Stepwise mutation of a minibinder against a Campylobacter type II secretion system protein

The target is a type II secretion system protein from Campylobacter sp., possibly a single domain of it.

Target sequence: VILGILASVAVPRLAGTKADAEESAAVANLRTLVSDLNTYYVATGDISGTTTWSEITNVPLNDATKKAGDDGVSLKVGGKECIDVKFVAEKAAEGTTAAVPAHIKFTKNGTNSSGGVCKKVLDSEPIKAYFASKVGSTDGAMPIGSNIKLER

Starting binder sequence: SFKKILFYLMKMQKKVQKMKKEVVEQIKNSPSPSKEQMELLRMSMKMLNAIQKMEQKVIEEMMNS

A model of the two together, with the target as the first chain:
């Protein structure tokens, strides 16, 4: 249902403007990044200390040569860093604290999130849905390495 | 194997994403994007969506096997 909602919203907003096209493409880029990371993790079983973001995805990132297990990167929107993403490894259950699965964490870019096409993208309903997702007590996160349905 | 299928789907996704990226650049560099450019963008996003759904289904089968 969420995927169907996102597809419906994205398609109507392509009607004839550069800004609408850029916004819709950016929403698709975030979905693609999450999908690429999850599929890579499931297929390879790990994000190793030498795995770069460029091995995982080709969406526009500020520095895809960074190591995905150690460093976050920023998804670019309109040529500017807009959505900061970070892979967080799983944590086993400990005492009364439940296990936390591996996840991707989203954060609004501190410099560019207040204006321009980046703000427009961050204010869109599809992107707000990603930021509303939770893993454990962490907001703005989606689990990685499990059966993730982008339509939730 | 399921892993081979996932690697193939990842390759397809990268090719479609590259096409989308090129169309987005064309649109950005044009004073007025053509109907053809907008339709290519829309089609590329539909293709990405379809590939991503196939990946989700393959992963579901892997987890249930």
């Amino acid at each position: 249902v969420i995927l169907g909602i996102l597809a419906s919203v994205a398609v109507p907003r392509l009607a004839g403007t550069k800004a609408d096209a850029e916004e819709s493409a950016a929403v698709a880029n975030l979905r693609t990044l999450v999908s690429d990371l999850n599929t890579y993790y499931v297929a390879t079983g790990d994000i190793s200390g030498t795995t770069t973001w460029s091995e995982i995805t080709n969406v526009p990132l500020n520095d895809a040569t960074k190591k995905a297990g150690d460093d976050g990167v920023s998804l670019k929107v309109g040529g500017k860093e807009c959505i900061d993403v970070k892979f967080v490894a799983e944590k086993a259950a400990e005492g009364t604290t439940a296990a936390v699965p591996a996840h991707i964490k989203f954060t609004k870019n501190g410099t560019n999130s207040s204006g321009g096409v980046c703000k427009k993208v961050l204010d869109s309903e599809p992107i707000k849905a990603y930021f509303a997702s939770k893993v454990g007590s962490t907001d703005g996160a989606m689990p990685i390495g499990s059966n993730i349905k982008l339509e939730r | 194997s399921f892993k081979k299928i996932l690697f193939y789907l990842m390759k397809m996704q990268k090719k479609v994403q590259k096409m989308k990226k090129e169309v987005v650049e064309q649109i950005k560099n044009s004073p007025s994007p053509s109907k053809e450019q907008m339709e290519l963008l829309r089609m590329s996003m539909k293709m990405l969506n379809a590939i991503q759904k196939m990946e989700q289904k393959v992963i579901e089968e892997m987890m249930n096997s």

All structures and binding changes described here are computed predictions, not measurements.

The first step mutates binder Arg42 to Pro, which is predicted to impair binding. Neither residue makes a steady contact with the target, but nearby Met38 loses its contact with target Ala21. Position 42 lies in the binder's second helix, and proline cannot donate the backbone hydrogen bond a helix needs, so local distortion is a likely cause. The starting design is retained.

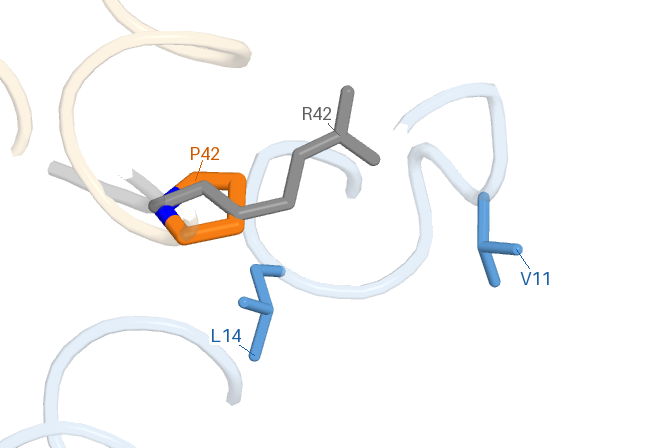
Arg42 to Pro near target Val11 and Leu14, with the old side chain in gray, the new one in orange and target residues in blue. Throughout, dashed lines are the polar contacts of just the one model drawn; the text counts only contacts that most of the models share.

Step 2 changes Gln52 to Ser in the same helix, and the modelled interaction gets much weaker. The glutamine hydrogen-bonds to target Arg31 and Thr32 and rests against Ser35 and Leu150. With serine, the binder has no reliable predicted placement on the target. Serine is also polar but is probably too short to span these partners, and the mutation is discarded.

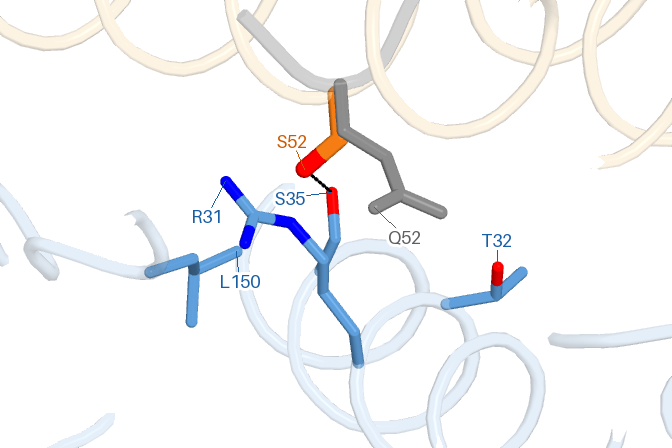
Gln52 to Ser, with target Arg31, Thr32, Ser35 and Leu150.

In step 3, binder Leu48 to Tyr is predicted to bind far worse. The leucine, one turn from Gln52, only grazes target Thr32, and the tyrosine variant yields no dependable model of the complex. Light contact need not mean spare room, and the rigid ring may crowd the target helix. Leucine stays.

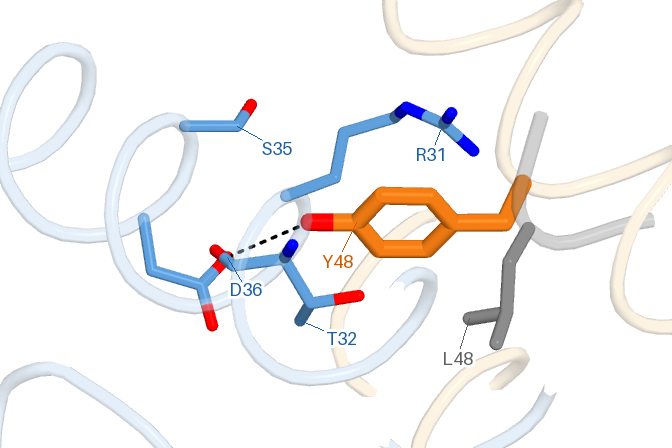
Leu48 to Tyr, with target Arg31, Thr32, Ser35 and Asp36.

Step 4 mutates Lys28 to Glu at the end of the binder's first helix, and predicted affinity is higher. The backbone hydrogen bond to target Lys18 persists, and the new side chain lies against target Glu22, despite their like charges. An acid may suit the neighborhood of the positive Lys18, but no salt bridge appears, and the contacts do not fully explain the gain. This variant becomes the best design so far.

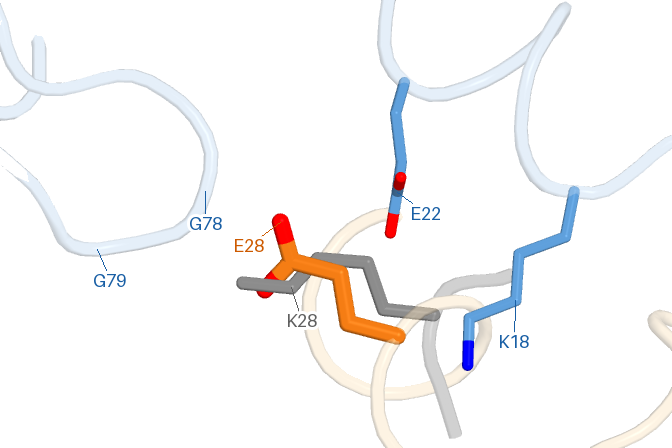
Lys28 to Glu, with target Lys18, Glu22, Gly78 and Gly79.

Step 5, Gln13 to His in the middle of the first helix, greatly underperforms the best design so far in silico. Histidine, like glutamine, touches target Thr32 and hydrogen-bonds to Asp36. Elsewhere, binder Gln17 gains contact with Thr32, while Ile27 parts from target Ala21 and Met63 from target Val42. The ring may be awkward to accommodate, although these shifts hardly account for so large a drop. The mutation is not kept.

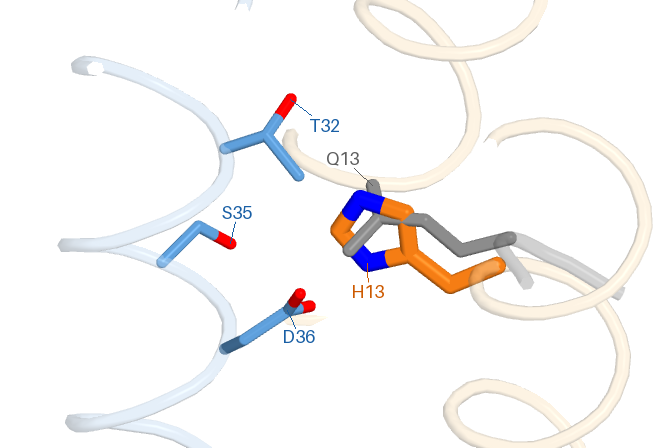
Gln13 to His, with target Thr32, Ser35 and Asp36.

Step 6 replaces Ile59 with Met, late in the second helix, and is predicted to impair binding. Methionine keeps the isoleucine's contact with target Val42 and also reaches Asn38, but binder Met63 loses touch with Val42. A flexible, unbranched chain may fit this surface less snugly even though it reaches farther. Ile59 is retained.

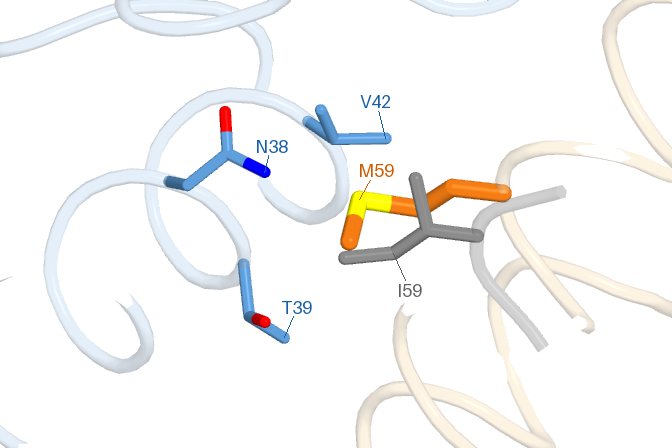
Ile59 to Met, with target Asn38, Thr39 and Val42.

With Gln52 to Phe in step 7, the binder is predicted to bind worse than the best design so far. The ring contacts target Leu6, Thr32 and Ser35 but cannot make the glutamine's hydrogen bonds to Arg31 and Thr32. Binder Ile27 also loses contact with target Ala21. Together with the serine result, this suggests that the position needs both reach and polarity, and glutamine stays.

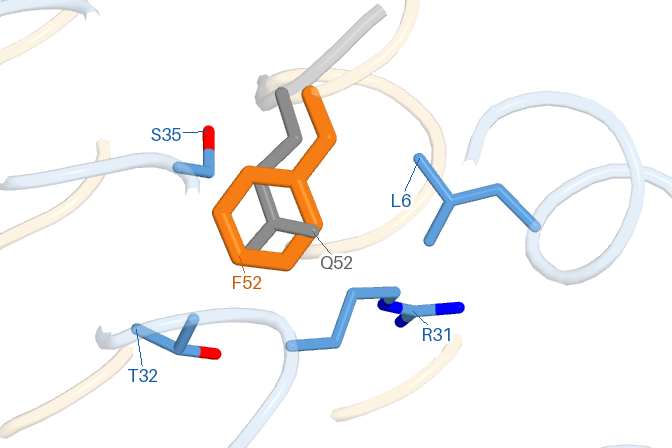
Gln52 to Phe, with target Leu6, Arg31, Thr32 and Ser35.

Step 8 changes Gln13 to Asn, and the modelled interaction gets stronger. The shorter amide keeps the hydrogen bond to target Asp36 and gives up contact with Thr32. Binder Gln17 now touches Thr32 and loses its hydrogen bond to target Asn29, while Ile27 leaves target Ala21. Binder Lys14 gains a hydrogen bond to the backbone of target Ser54 and a contact with Thr57. A compact partner for Asp36 may let the helix settle better than either glutamine or histidine allows. Asn13 joins Glu28 in the best design so far.

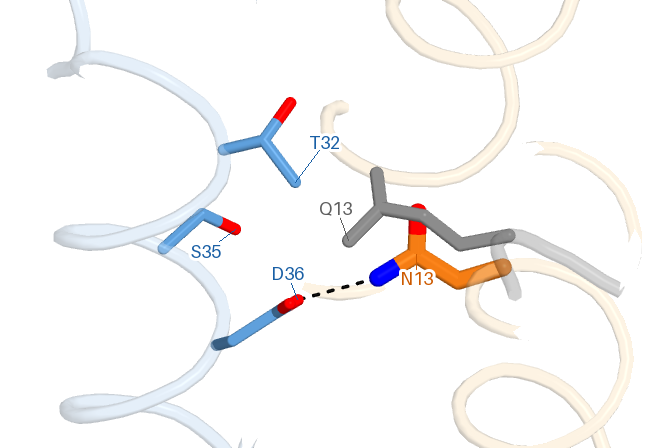
Gln13 to Asn, with target Thr32, Ser35 and Asp36.

Step 9 mutates binder Ile59 to Val, and predicted affinity is lower. In the best design so far, the isoleucine touches target Thr39, Val42 and Asn147, whereas valine reaches only Val42. Binder Glu55 also loses its hydrogen bond to Thr39. Since valine is branched but shorter and methionine is longer but unbranched, the site appears to prefer isoleucine's particular shape, which is retained.

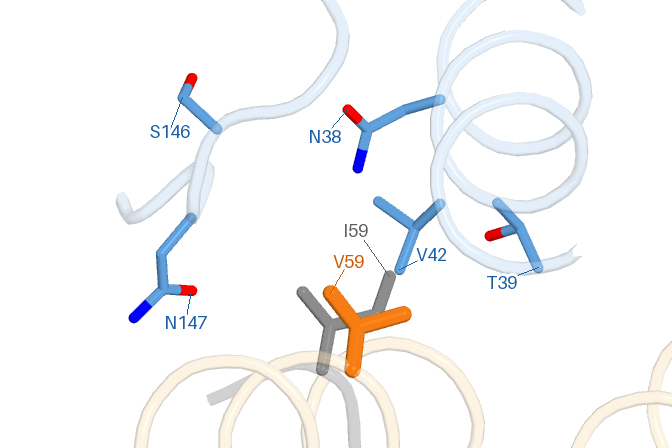
Ile59 to Val, with target Asn38, Thr39, Val42, Ser146 and Asn147.

Binder Leu48 to Trp, in step 10, is predicted to impair binding severely. Leucine sits at the edge of contact with target Arg31 and Thr32, and with tryptophan the binder's position on the target becomes uncertain. The result mirrors that for tyrosine and supports the inference that large aromatic rings do not fit here. The mutation is discarded.

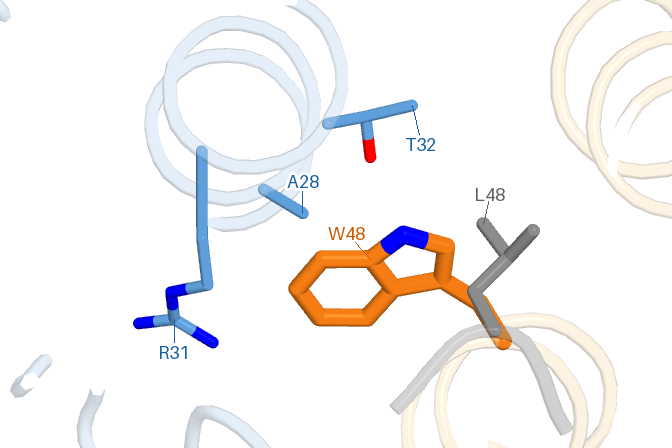
Leu48 to Trp, with target Ala28, Arg31 and Thr32.

Step 11 changes Glu55 to Tyr in the second helix, and the modelled interaction gets far weaker. The glutamate lies against target Thr39 and hydrogen-bonds to it, although it is also close to the like-charged Asp36. Tyrosine removes that charge pairing, yet no trustworthy arrangement of the complex emerges. Added bulk or the loss of the carboxylate's hydrogen bond probably outweighs any relief from repulsion, and Glu55 stays.

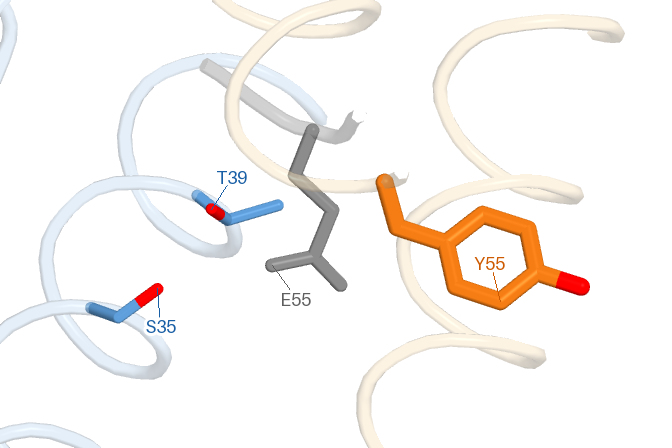
Glu55 to Tyr, with the variant laid onto the earlier design's pose beside target Ser35 and Thr39.

In step 12, Phe7 to Glu, early in the first helix, underperforms in silico. The phenylalanine covers target Ala43 and Thr44, while glutamate makes no lasting contact. Binder Glu55 also stops resting on target Thr39, and Gln56 loses its hydrogen bond to the backbone of target Ile148. The methyl groups of Ala43 and Thr44 likely suit a nonpolar ring better than a charge that prefers water. Phe7 is retained.

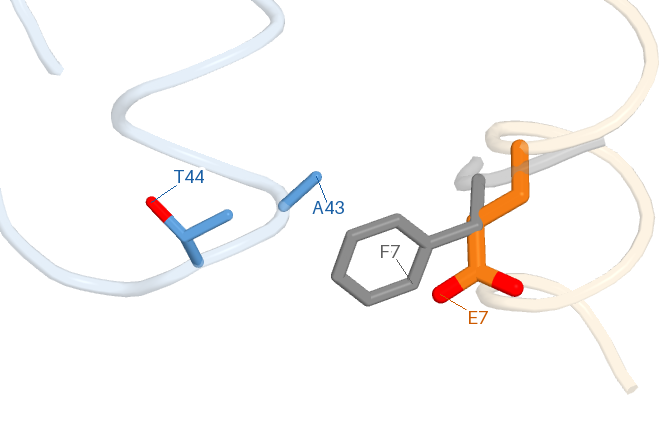
Phe7 to Glu, with target Ala43 and Thr44.

Step 13 mutates Lys21 to Asn in the first helix and is predicted to improve binding. Both residues hydrogen-bond to the backbone of Asn58 in a target loop. Binder Gln17 gives up target Thr32 and Asp36 for a hydrogen bond to Asn29 and contact with Val59, and Lys3 loses a hydrogen bond to the backbone of target Ala43. The short, neutral amide may hold the loop with less flexibility than lysine, and the shift of Gln17 may also contribute. Asn21 is carried forward with Asn13 and Glu28.

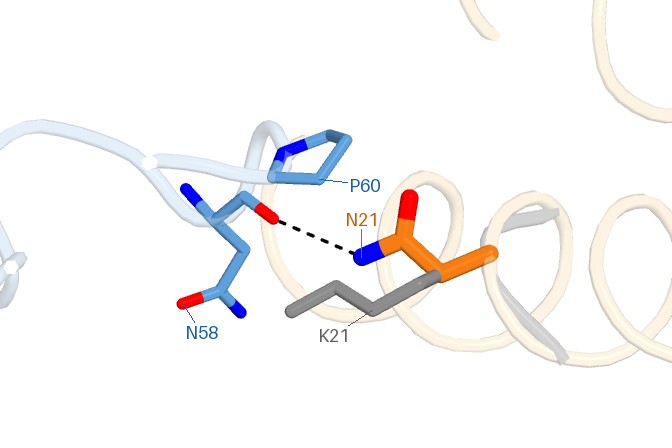
Lys21 to Asn, with target Asn58 and Pro60.

Step 14, Glu60 to Asp near the end of the second helix, gives a design predicted to bind much worse. The glutamate only brushes target Asn147, yet the aspartate variant cannot be placed on the target with confidence. Aspartate is less favorable in helices, but the contacts leave the size of this effect unexplained. Glu60 stays.

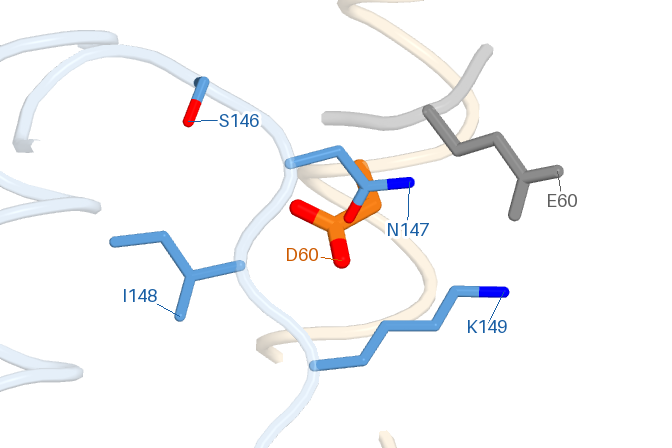
Glu60 to Asp, with the variant laid onto the earlier design's pose beside target Ser146, Asn147, Ile148 and Lys149.

For binder Asn21 to Glu in step 15, predicted affinity is far lower. Glutamate hydrogen-bonds to target Asn29 and touches Pro60, but the bond to the Asn58 backbone is gone, as is the contact between binder Leu41 and target Ala25. Lysine and asparagine can both donate a hydrogen bond to a backbone carbonyl, whereas a charged glutamate side chain cannot, which may explain the loss. Asn21 is kept.

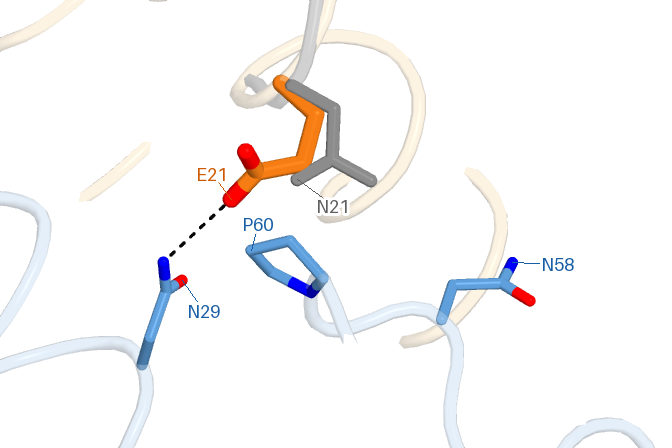
Asn21 to Glu, with target Asn29, Asn58 and Pro60.

Step 16 changes Ser32 to Glu and leaves predicted binding essentially unchanged. The position lies in the loop joining the binder's helices, and neither residue has a steady target contact, which probably explains why the added charge is tolerated. The mutation is not carried forward.

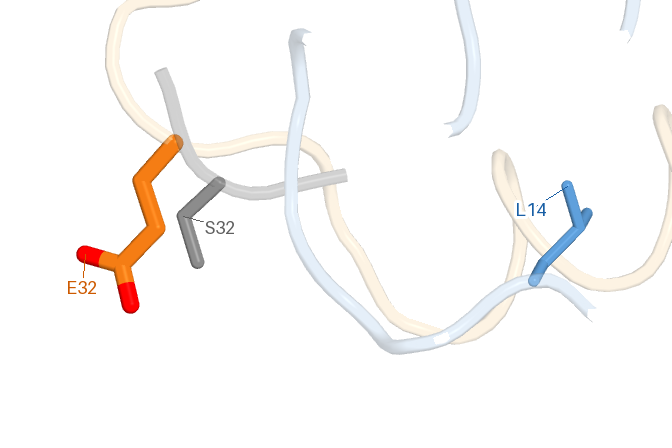
Ser32 to Glu, with target Leu14.

Step 17 replaces Met38 with Tyr, early in the second helix, and the modelled interaction gets weaker. Methionine touches target Ala21, while tyrosine also contacts Thr17 and Lys18 and hydrogen-bonds to the Lys18 backbone. At the same time, binder Gln17 leaves target Asn29 and Val59 for Thr32, Asp36 and Thr57. The ring may gain its local contacts at the cost of shifting the binder's overall fit. Met38 is retained.

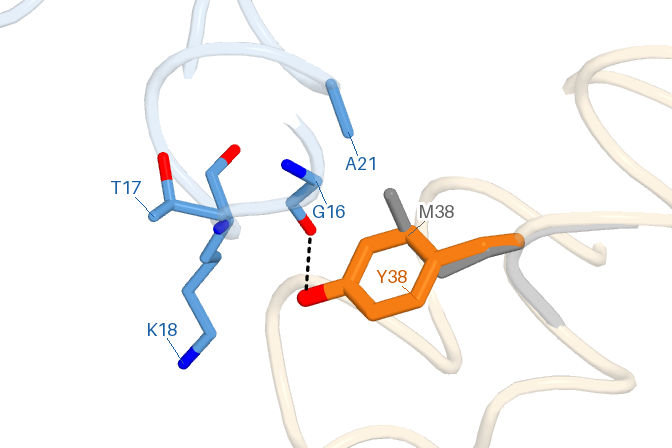
Met38 to Tyr, with target Gly16, Thr17, Lys18 and Ala21.

In step 18, Met63 to Arg, close to the binder's C-terminus, performs about as well in silico as the best design so far. Methionine makes only marginal contact with target Val42, Gly145 and Ser146, and arginine makes none that persists. This edge position appears to contribute little, and the mutation is not adopted.

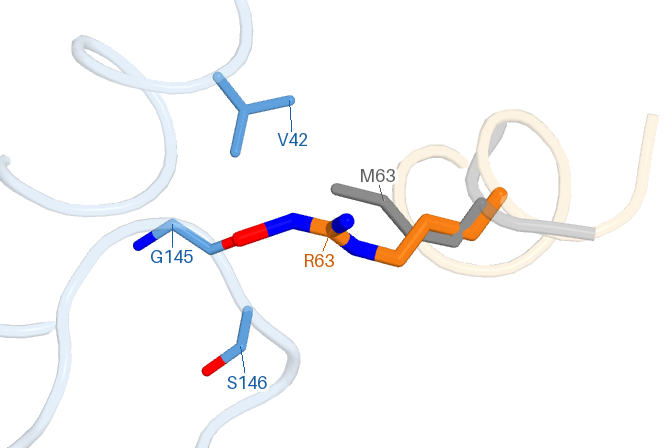
Met63 to Arg, with target Val42, Gly145 and Ser146.

Step 19 mutates Met10 to Ile in the first helix and is predicted to impair binding. Both side chains lie against target Thr39 and Tyr40, but binder Gln17 again moves from target Asn29 and Val59 to Thr32, Asp36 and Thr57. Isoleucine branches close to the backbone and may adapt to this surface less well than methionine. Met10 stays.

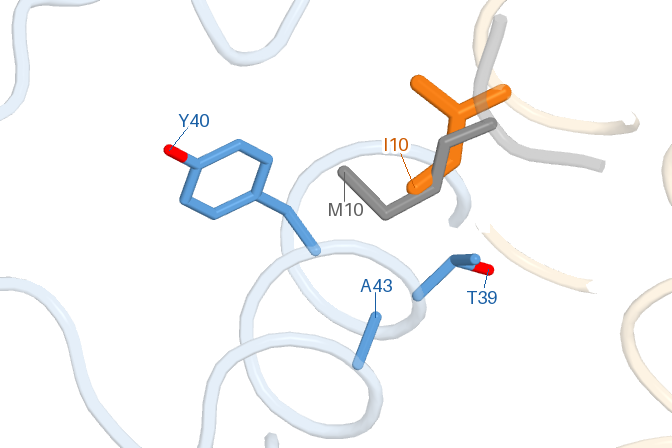
Met10 to Ile, with target Thr39, Tyr40 and Ala43.

The best design overall is the one from step 13, carrying Gln13 to Asn, Lys21 to Asn and Lys28 to Glu. It is predicted to bind far better than the starting design, and its interface is modelled with confidence.

Final binder sequence: SFKKILFYLMKMNKKVQKMKNEVVEQIENSPSPSKEQMELLRMSMKMLNAIQKMEQKVIEEMMNS

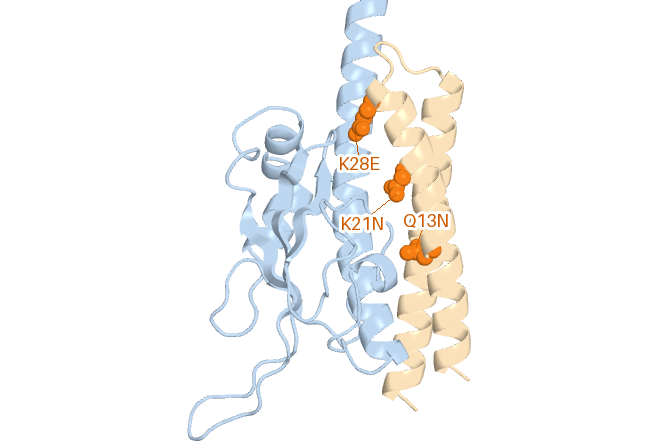
The whole final complex, with the target in pale blue, the binder in pale orange and the side chains that differ from the start as orange spheres.

Overall, the predictions favor a binder that follows the target helix from Lys18 to Thr44, with nonpolar contacts toward both ends and polar contacts in the middle. At one end, target Thr39, Tyr40, Val42, Ala43 and Thr44 are best met, among the residues tried, by binder Phe7, flexible Met10 and branched Ile59, with untested Leu6 and Met62 alongside. At the other, target Ala21 suits binder Met38, with untested Leu41 and Met45 covering nearby target residues. Glutamate is preferred to lysine at binder position 28, near target Lys18.

In the middle, the predictions favor a short amide at binder position 13 for target Asp36, a longer amide at 52 for Thr32, and glutamate at 55 for Ser35 and Thr39. The target loop around Asn58 is held by binder Lys14, Gln17 and Asn21, with position 21 apparently needing a hydrogen-bond donor.

The predictions disfavor aromatic replacements at binder positions 13, 38, 48, 52 and 55, acids at 7 and 21, proline at 42, and shortening Gln52, Ile59 or Glu60. Positions 32 and 63 tolerate the charged residues tried. Additional contacts alone, as with Tyr38 or Met59, do not ensure higher predicted affinity.